User: The target is a RidA family protein from a Betaproteobacteria bacterium: MRTIWKPHTPPHIYAPLSTYNHAIELPPGARILESSGQLPVWPDGSWPEGIAAQTELVWQNIVAILASAEMTVEHLVRVKTFLIQREHIAEYSRVRSTFLGDCRPASTLIMVSGFTRPEWFVEVEITAAKID

The starting antibody Fv, numbered sequentially along each chain, is: VH: QVQLKESGPGLVAPSQSLSITCTVSGFPLREYYISWIRQPPGKGLEWLGVILYLGYTTYNSAFLSRLSISKDNSKSQVFLKMNSLQTDDTAIYYCVRSWFSGDYVWGAGTTVTVSS VL: DVLMTQTPLSLPVSLGDQASISCRSSQSLLEFDGDLFLEWYLQKPGQSPQLLIYKGSKRYSGVPDRFSGSGSGTDFTLKINRVEAEDLGLYYCFQEFNGSYTFGGGTKLEIK

A model of the two together, with the target as the first chain:
């Protein structure tokens, strides 16, 4: 698998319920990138309709942020996903997995009551790291 | 009615490039994934790659260096390009409208023969 | 990449037999909501593949109830309770979860 950091999988706790690791350990000296929550918004302030296109745009924004720090999705440590509707989990996960491939960062996915715009269904923030 | 139609060259010489156009009708292309899948003669199905709603692509790792997928939503067309063809690339090539959990529609396929 | 191992490669049957086809993935296909990102297809001679089962166990519209899918995480089974002549052909499992979509090697269901 392409998780380049040290995962921890303690015996006797539940298995991950999806494609992620419970914990990721970083070595000393890794530089760390923290993102703000990424919204499904284009540079002109507009957004696509629907969870699938919004998720694709959010992850394109994440890839662009990673690239600005000379990183890729392989450098992800943690992904926090905020959704509105449980019915969106499957389509969000399908789109996300297309970007992540074999990468398995630590992951949180929760339902929230809303974002600052009612048309937005998804927000994602990440932590990434790289050893130069 | 929902339809996907592949149009390709039929016969291609080894080492040349393959280009196939998938023309879709009956649905807005921007709202669906499109996958490319092939089937060599007498063999199983092989997924090649997918293009998402906004144009993000990912490919089967075996083809990553020589395959590209693109689309034009306004023309309702999806394009497959594969470089450096060899005889074992002979197959029926399909475009498939993908939607999670059961809204798949397959094209009829187009046969590509790679032969000198 | 997710490896899909499908067995058997050939399954000779008599009409009316029960048939069972297995598929194993190299990684879990289970999602947060309990759905399995696994599908079963049938390809009849001269036809494009047709979807039988999605999300591991749900029959696609128009698929007879003699077809059933089951499985957990990495091990999946398609069962045909009473094989009919129209069921003969090539069966494939397919995963679409892990960004690198993969078919199993196929199983030919054929008359003894």

All structures and binding outcomes here are computed, not measured.

What does heavy-chain Tyr53Leu + light-chain Asn98Ser do?

Advisor: Tyr53, in CDR-H2, rests against target Ala52 and Ala53, and its backbone hydrogen-bonds to target Glu56. Asn98, in CDR-L3, grazes target Thr19, Ser97, Gly101 and Asp102. Predicted affinity rises sharply, making this mutant the best design so far. Leu53 keeps the tyrosine's contacts, Ser98 stays peripheral, and light-chain Phe32 and Phe97 gain packing. Leucine may suit the small, nonpolar alanines, but either substitution could be responsible.

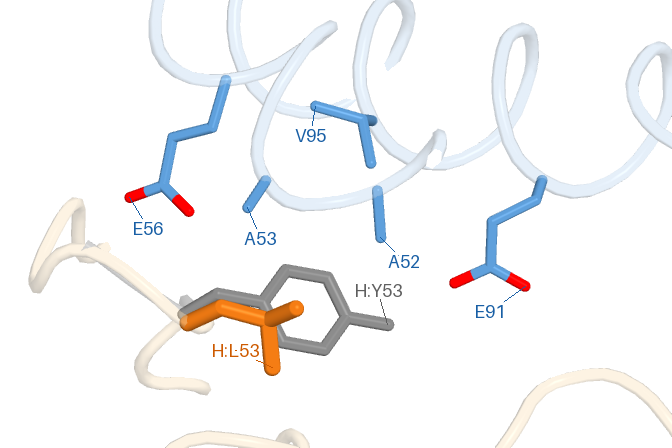
Heavy-chain Tyr53Leu near target Ala52, Ala53 and Glu56, with the old side chain gray, the new one orange and target residues blue. These views use one predicted model apiece and draw its polar contacts as dashes; the description keeps to bonds found in a majority of the models.

User: With both carried forward, what about heavy-chain Tyr56Glu + light-chain Phe97Tyr?

Advisor: Tyr56 lies against target Glu56, Thr98 and Phe99, and Phe97 against target Ser18 and Thr19. The mutant ranks far lower. The antibody shifts, its new glutamate bonding to target Ser18 and Thr19 while Tyr97 only skims target Arg2. Repulsion from target Glu56 is a plausible cause, though Tyr97 may contribute.

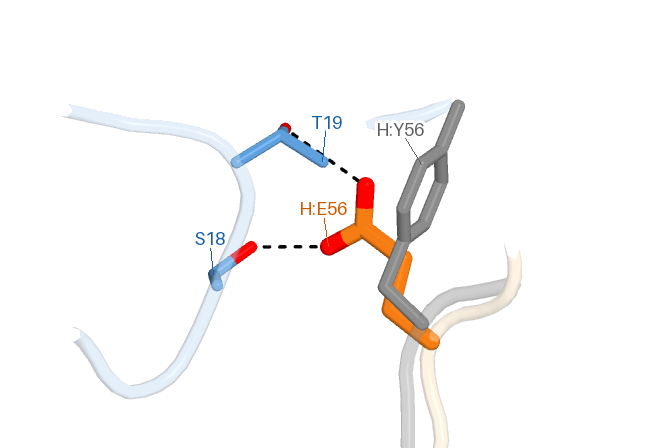
Heavy-chain Tyr56Glu with target Ser18 and Thr19, the old binder laid onto the new pose.

User: And heavy-chain Leu54Met + light-chain Glu31Thr?

Advisor: Leu54 nestles among target Trp42, Ala53, Glu56 and Leu57. Glu31, in CDR-L1, hydrogen-bonds to target Ser18 and Ser93. Predicted affinity falls. Met54 loses Leu57, and Thr31 seems too short to keep the hydrogen bonds. Either loss could matter.

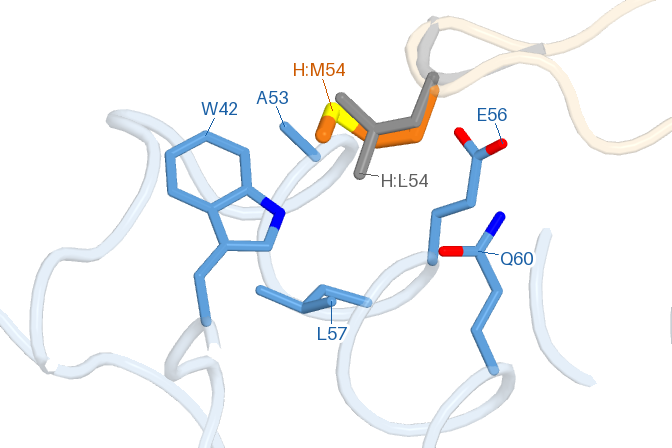
Heavy-chain Leu54Met beside target Trp42, Ala53, Glu56 and Leu57.

User: How does heavy-chain Tyr56Met + heavy-chain Ser98Tyr + light-chain Leu30Tyr fare?

Advisor: Tyr56 covers target Glu56, Thr98 and Phe99, Ser98 has no stable partner, and Leu30 brushes target Leu17. The ranking hardly moves. Met56 reproduces the ring's contacts, suggesting that aromaticity is optional there. Tyr30 settles against target Leu17 and Ser18 and Tyr98 grazes target Arg94, but heavy-chain Phe100 loses its packing with that arginine.

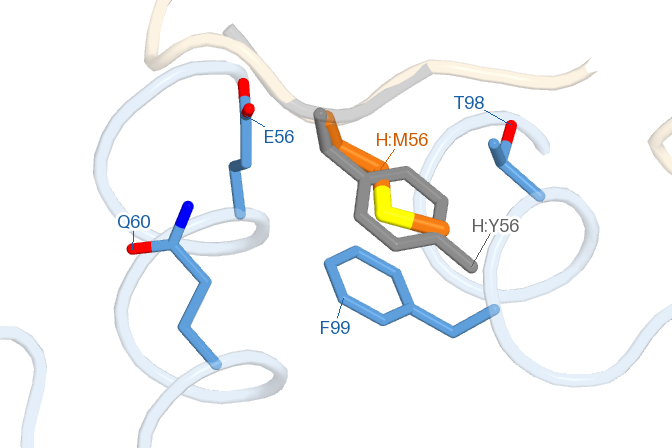
Heavy-chain Tyr56Met near target Glu56, Thr98 and Phe99.

User: What about heavy-chain Tyr56Arg + light-chain Leu30Val, at those same Tyr56 and Leu30 contacts?

Advisor: Predicted affinity is essentially unchanged. Arg56 keeps the tyrosine's contacts and adds a hydrogen bond to the backbone of target Thr98, while Val30 still just brushes target Leu17. No salt bridge to target Glu56 appears, which may be why the positive charge brings no evident benefit.

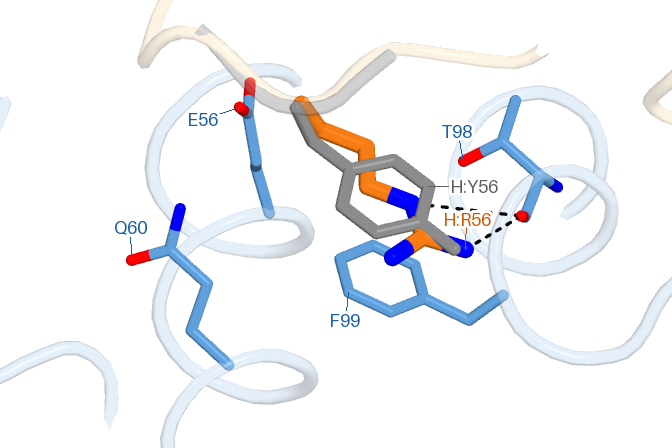
Heavy-chain Tyr56Arg near target Glu56, Thr98 and Phe99.

User: What happens with heavy-chain Gly55Val + light-chain Glu31Asp + light-chain Ser98Thr?

Advisor: The Gly55 backbone bonds to target Glu56, Glu31 bonds to target Ser18 and Ser93, and Ser98 skims target Ser97 and Arg104. Predicted affinity falls steeply. Val55 keeps the backbone bond and Thr98 remains marginal, but Asp31 loses the hydrogen bonds despite having the same charge. Reach therefore seems important at 31, although valine might also strain a turn suited to glycine.

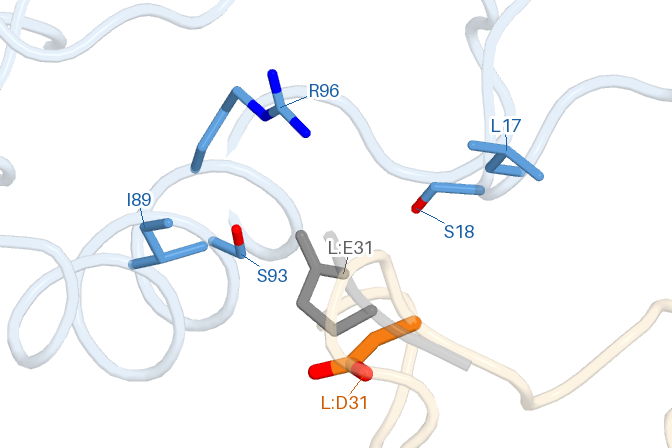
Light-chain Glu31Asp near target Leu17, Ser18 and Ser93.

User: And heavy-chain Leu54Ile + heavy-chain Tyr104Trp + light-chain Glu96Tyr?

Advisor: Leu54 sits in the patch around target Trp42 and Ala53. Tyr104 grazes target Arg94, with which Glu96 forms a salt bridge. This mutant ranks lower. Ile54 trades target Ala53 for Gln60, Trp104 makes no lasting contact, and Tyr96 offers Arg94 only a backbone hydrogen bond. The lost charge pair is a likely cost, and the altered fit at 54 may be another.

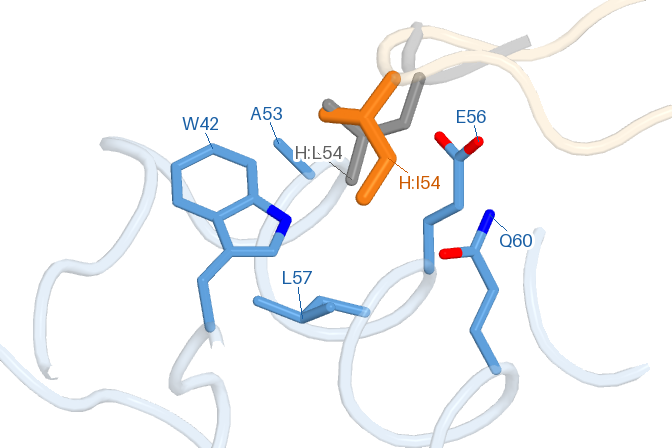
Heavy-chain Leu54Ile among target Trp42, Ala53, Glu56, Leu57 and Gln60.

User: What does heavy-chain Phe100His + light-chain Tyr101Trp do?

Advisor: Phe100, in CDR-H3, leans on target Ala90 and Arg94, while Tyr101 lightly meets target Arg94 and Thr98. The ranking stays about level. His100 hydrogen-bonds to target Glu91 instead, and Trp101 has no consistent partner. The new polar contact may offset the lost packing.

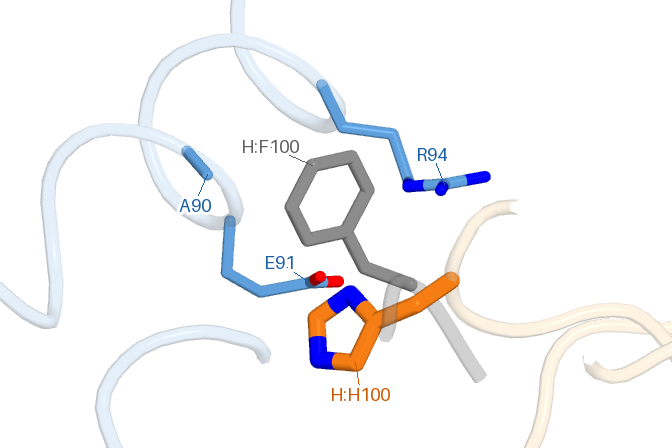
Heavy-chain Phe100His near target Ala90, Glu91 and Arg94.

User: How about heavy-chain Tyr104Phe + light-chain Tyr101Asp?

Advisor: Both tyrosines sit at the fringe of target Arg94, and Tyr101 also skims target Thr98. Little changes in predicted affinity. Phe104 loses touch, while Asp101 forms a salt bridge with Arg94. That arginine already pairs with light-chain Glu96, so another acid may add little.

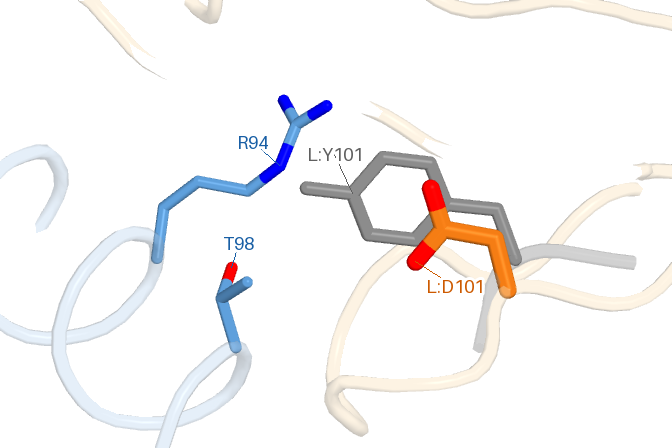
Light-chain Tyr101Asp near target Arg94 and Thr98.

User: And heavy-chain Tyr33Phe + light-chain Asp33Glu?

Advisor: Tyr33, in CDR-H1, contacts target Ala52 and Arg94, and Asp33 grazes target Ala90. The mutant ranks about the same. Phe33 lies against target Arg94 and Val95, and the glutamate just reaches target Arg86 and Ile89. The tyrosine's hydroxyl appears dispensable here.

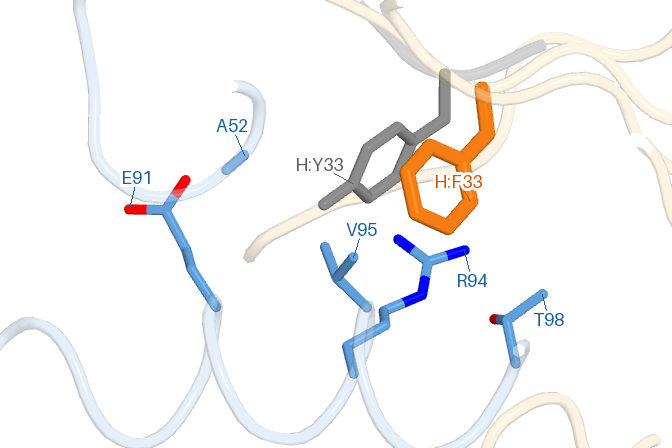
Heavy-chain Tyr33Phe near target Ala52, Arg94 and Val95.

User: What about heavy-chain Leu52Trp + light-chain Leu30Met + light-chain Gly99Ala?

Advisor: Leu52 fits against target Glu56 and Thr98. Leu30 brushes target Leu17, and Gly99 brushes target Ser97 and Thr98. The mutant ranks much lower, and its placement on the target is too uncertain to read contacts from. Tryptophan may be too bulky for the leucine's space, or alanine may disturb CDR-L3. Met30 is less suspect, since other replacements there seem tolerated.

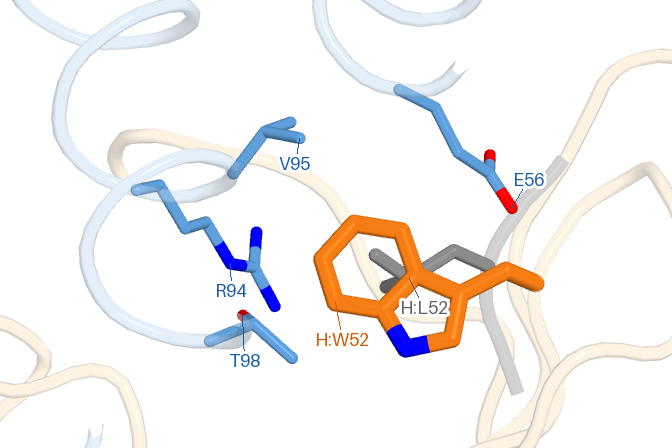
Heavy-chain Leu52Trp laid onto the earlier design's pose, near target Glu56 and Thr98.

User: How does heavy-chain Tyr33Gln + light-chain Phe32Leu compare?

Advisor: Tyr33 touches target Ala52 and Arg94, and Phe32 spreads across target Leu17, Ser18, Tyr20, Ile89 and Leu109. Predicted affinity holds roughly steady. Gln33 hydrogen-bonds to Arg94, while Leu32 retains only Leu17 and Ser18. The contacts do not clearly explain why losing that much packing costs so little.

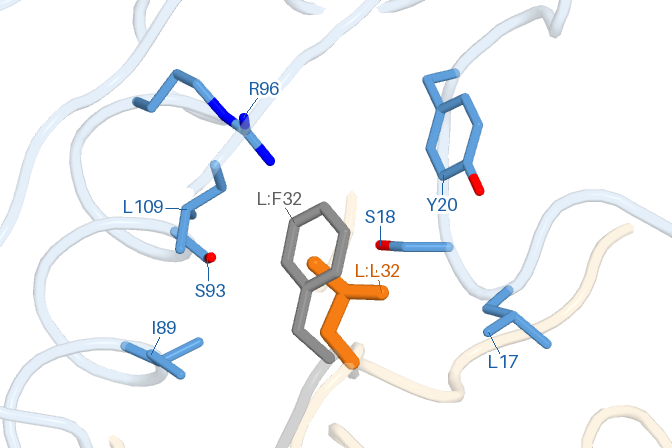
Light-chain Phe32Leu near target Leu17, Ser18, Tyr20, Ile89 and Leu109.

User: And heavy-chain Tyr33Ile + heavy-chain Tyr104Gln, both at tyrosines bordering target Arg94?

Advisor: The ranking shows no real change. Ile33 only grazes Arg94 and Gln104 has no steady contact, while the light chain gains hydrogen bonds to target Ser97 and Thr98. Neither ring seems essential.

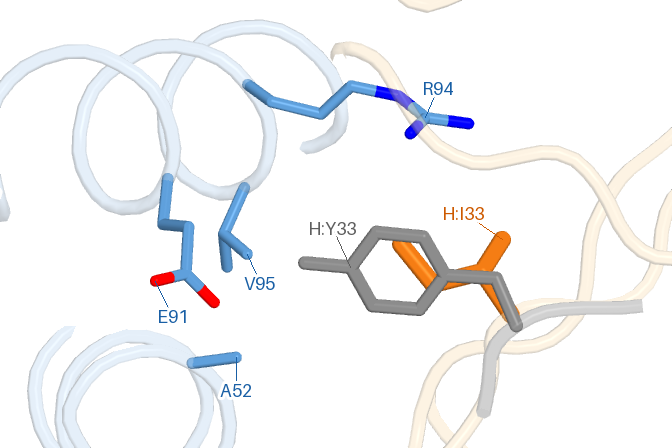
Heavy-chain Tyr33Ile near target Ala52, Glu91 and Arg94.

User: What comes of heavy-chain Ser98Asp + light-chain Ser98Asp + light-chain Gly99Asn?

Advisor: The heavy-chain serine has no stable partner, the light-chain serine skims target Ser97 and Arg104, and Gly99 skims target Ser97 and Thr98. Predicted affinity falls. Heavy-chain Asp98 forms a salt bridge with target Arg94, light-chain Asp98 forms one with target Arg104, and Asn99 hydrogen-bonds to target Thr98. However, light-chain Asp98 also lies near the negative target Asp102, and heavy-chain Phe100 loses its packing with Arg94. Repulsion, the cost of stripping water from the charges, or the loss of glycine may outweigh the new bonds.

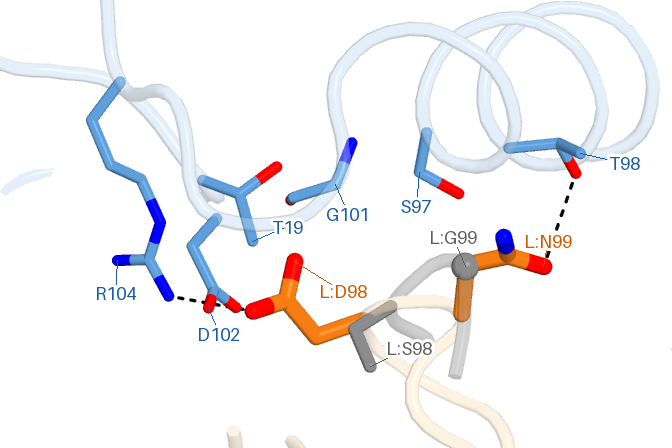
Light-chain Ser98Asp + Gly99Asn near target Ser97, Thr98, Asp102 and Arg104.

User: What about heavy-chain Tyr56Thr + light-chain Leu30Val + light-chain Tyr101Arg?

Advisor: Tyr56 covers target Glu56, Thr98 and Phe99, Leu30 brushes target Leu17, and Tyr101 skims target Arg94 and Thr98. Predicted affinity rises, so this becomes the best design so far. Thr56 keeps the backbone bond to Glu56 and the contact with Phe99, and adds hydrogen bonds to target Glu56 and Gln60. Arg101 hydrogen-bonds to Thr98, while Val30 stays peripheral. The new polar contacts probably help, though no substitution is tested alone.

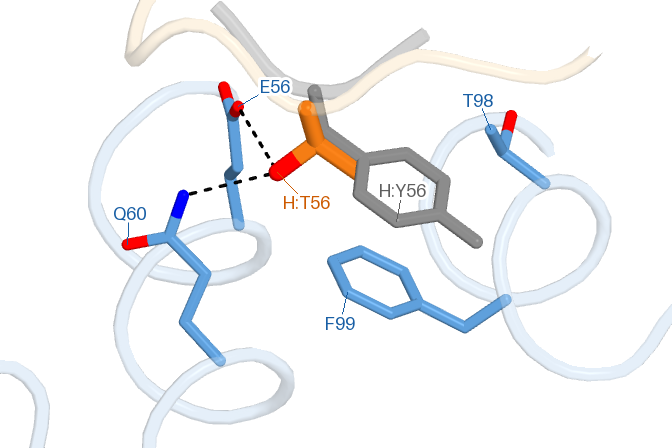
Heavy-chain Tyr56Thr near target Glu56, Gln60, Thr98 and Phe99.

User: Which design is best overall, and what does this target want?

Advisor: That last mutant ranks highest, far above the start, with a confidently predicted interface. It carries heavy-chain Tyr53Leu + Tyr56Thr and light-chain Leu30Val + Asn98Ser + Tyr101Arg.

Its sequence is: VH: QVQLKESGPGLVAPSQSLSITCTVSGFPLREYYISWIRQPPGKGLEWLGVILLLGTTTYNSAFLSRLSISKDNSKSQVFLKMNSLQTDDTAIYYCVRSWFSGDYVWGAGTTVTVSS VL: DVLMTQTPLSLPVSLGDQASISCRSSQSLVEFDGDLFLEWYLQKPGQSPQLLIYKGSKRYSGVPDRFSGSGSGTDFTLKINRVEAEDLGLYYCFQEFSGSRTFGGGTKLEIK

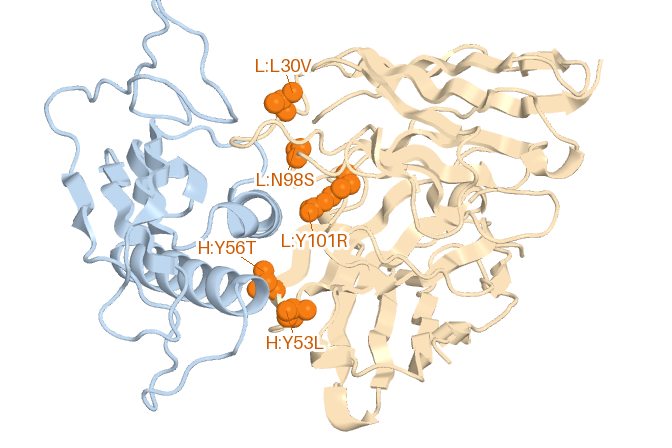
The final complex, with the target pale blue, the binder pale orange and side chains that differ from the start as orange spheres.

In the heavy chain, the predictions favor a CDR-H2 whose backbone at 53 to 56 grips target Glu56. Leucines at 52, 53 and 54 cover the nearby surface, including target Trp42, Ala52, Ala53, Leu57 and Thr98. Glycine is the safer choice at 55, and a small hydroxyl side chain at 56 can bond to target Glu56 and Gln60. Positions 33 and 100 meet target Glu91 and Arg94 but tolerate some variation.

In the light chain, they favor glutamate at 31, long enough to reach target Ser18, Ser93 and Arg96, and glutamate at 96 to pair with target Arg94. Phe32 and Phe97 supply nonpolar contact around target Ser18 to Tyr20, with a small neutral residue at 98, glycine at 99 and a hydrogen-bond donor at 101 alongside.

They disfavor mutants with an acid at heavy-chain 56 or light-chain 98, near the target's own acids, as well as those with great bulk at heavy-chain 52, a replaced heavy-chain Leu54 or a shortened light-chain Glu31. Each warning comes from combined substitutions, so the individual blame is inferred. Extra salt bridges to target Arg94 bring no predicted gain in the mutants that add them.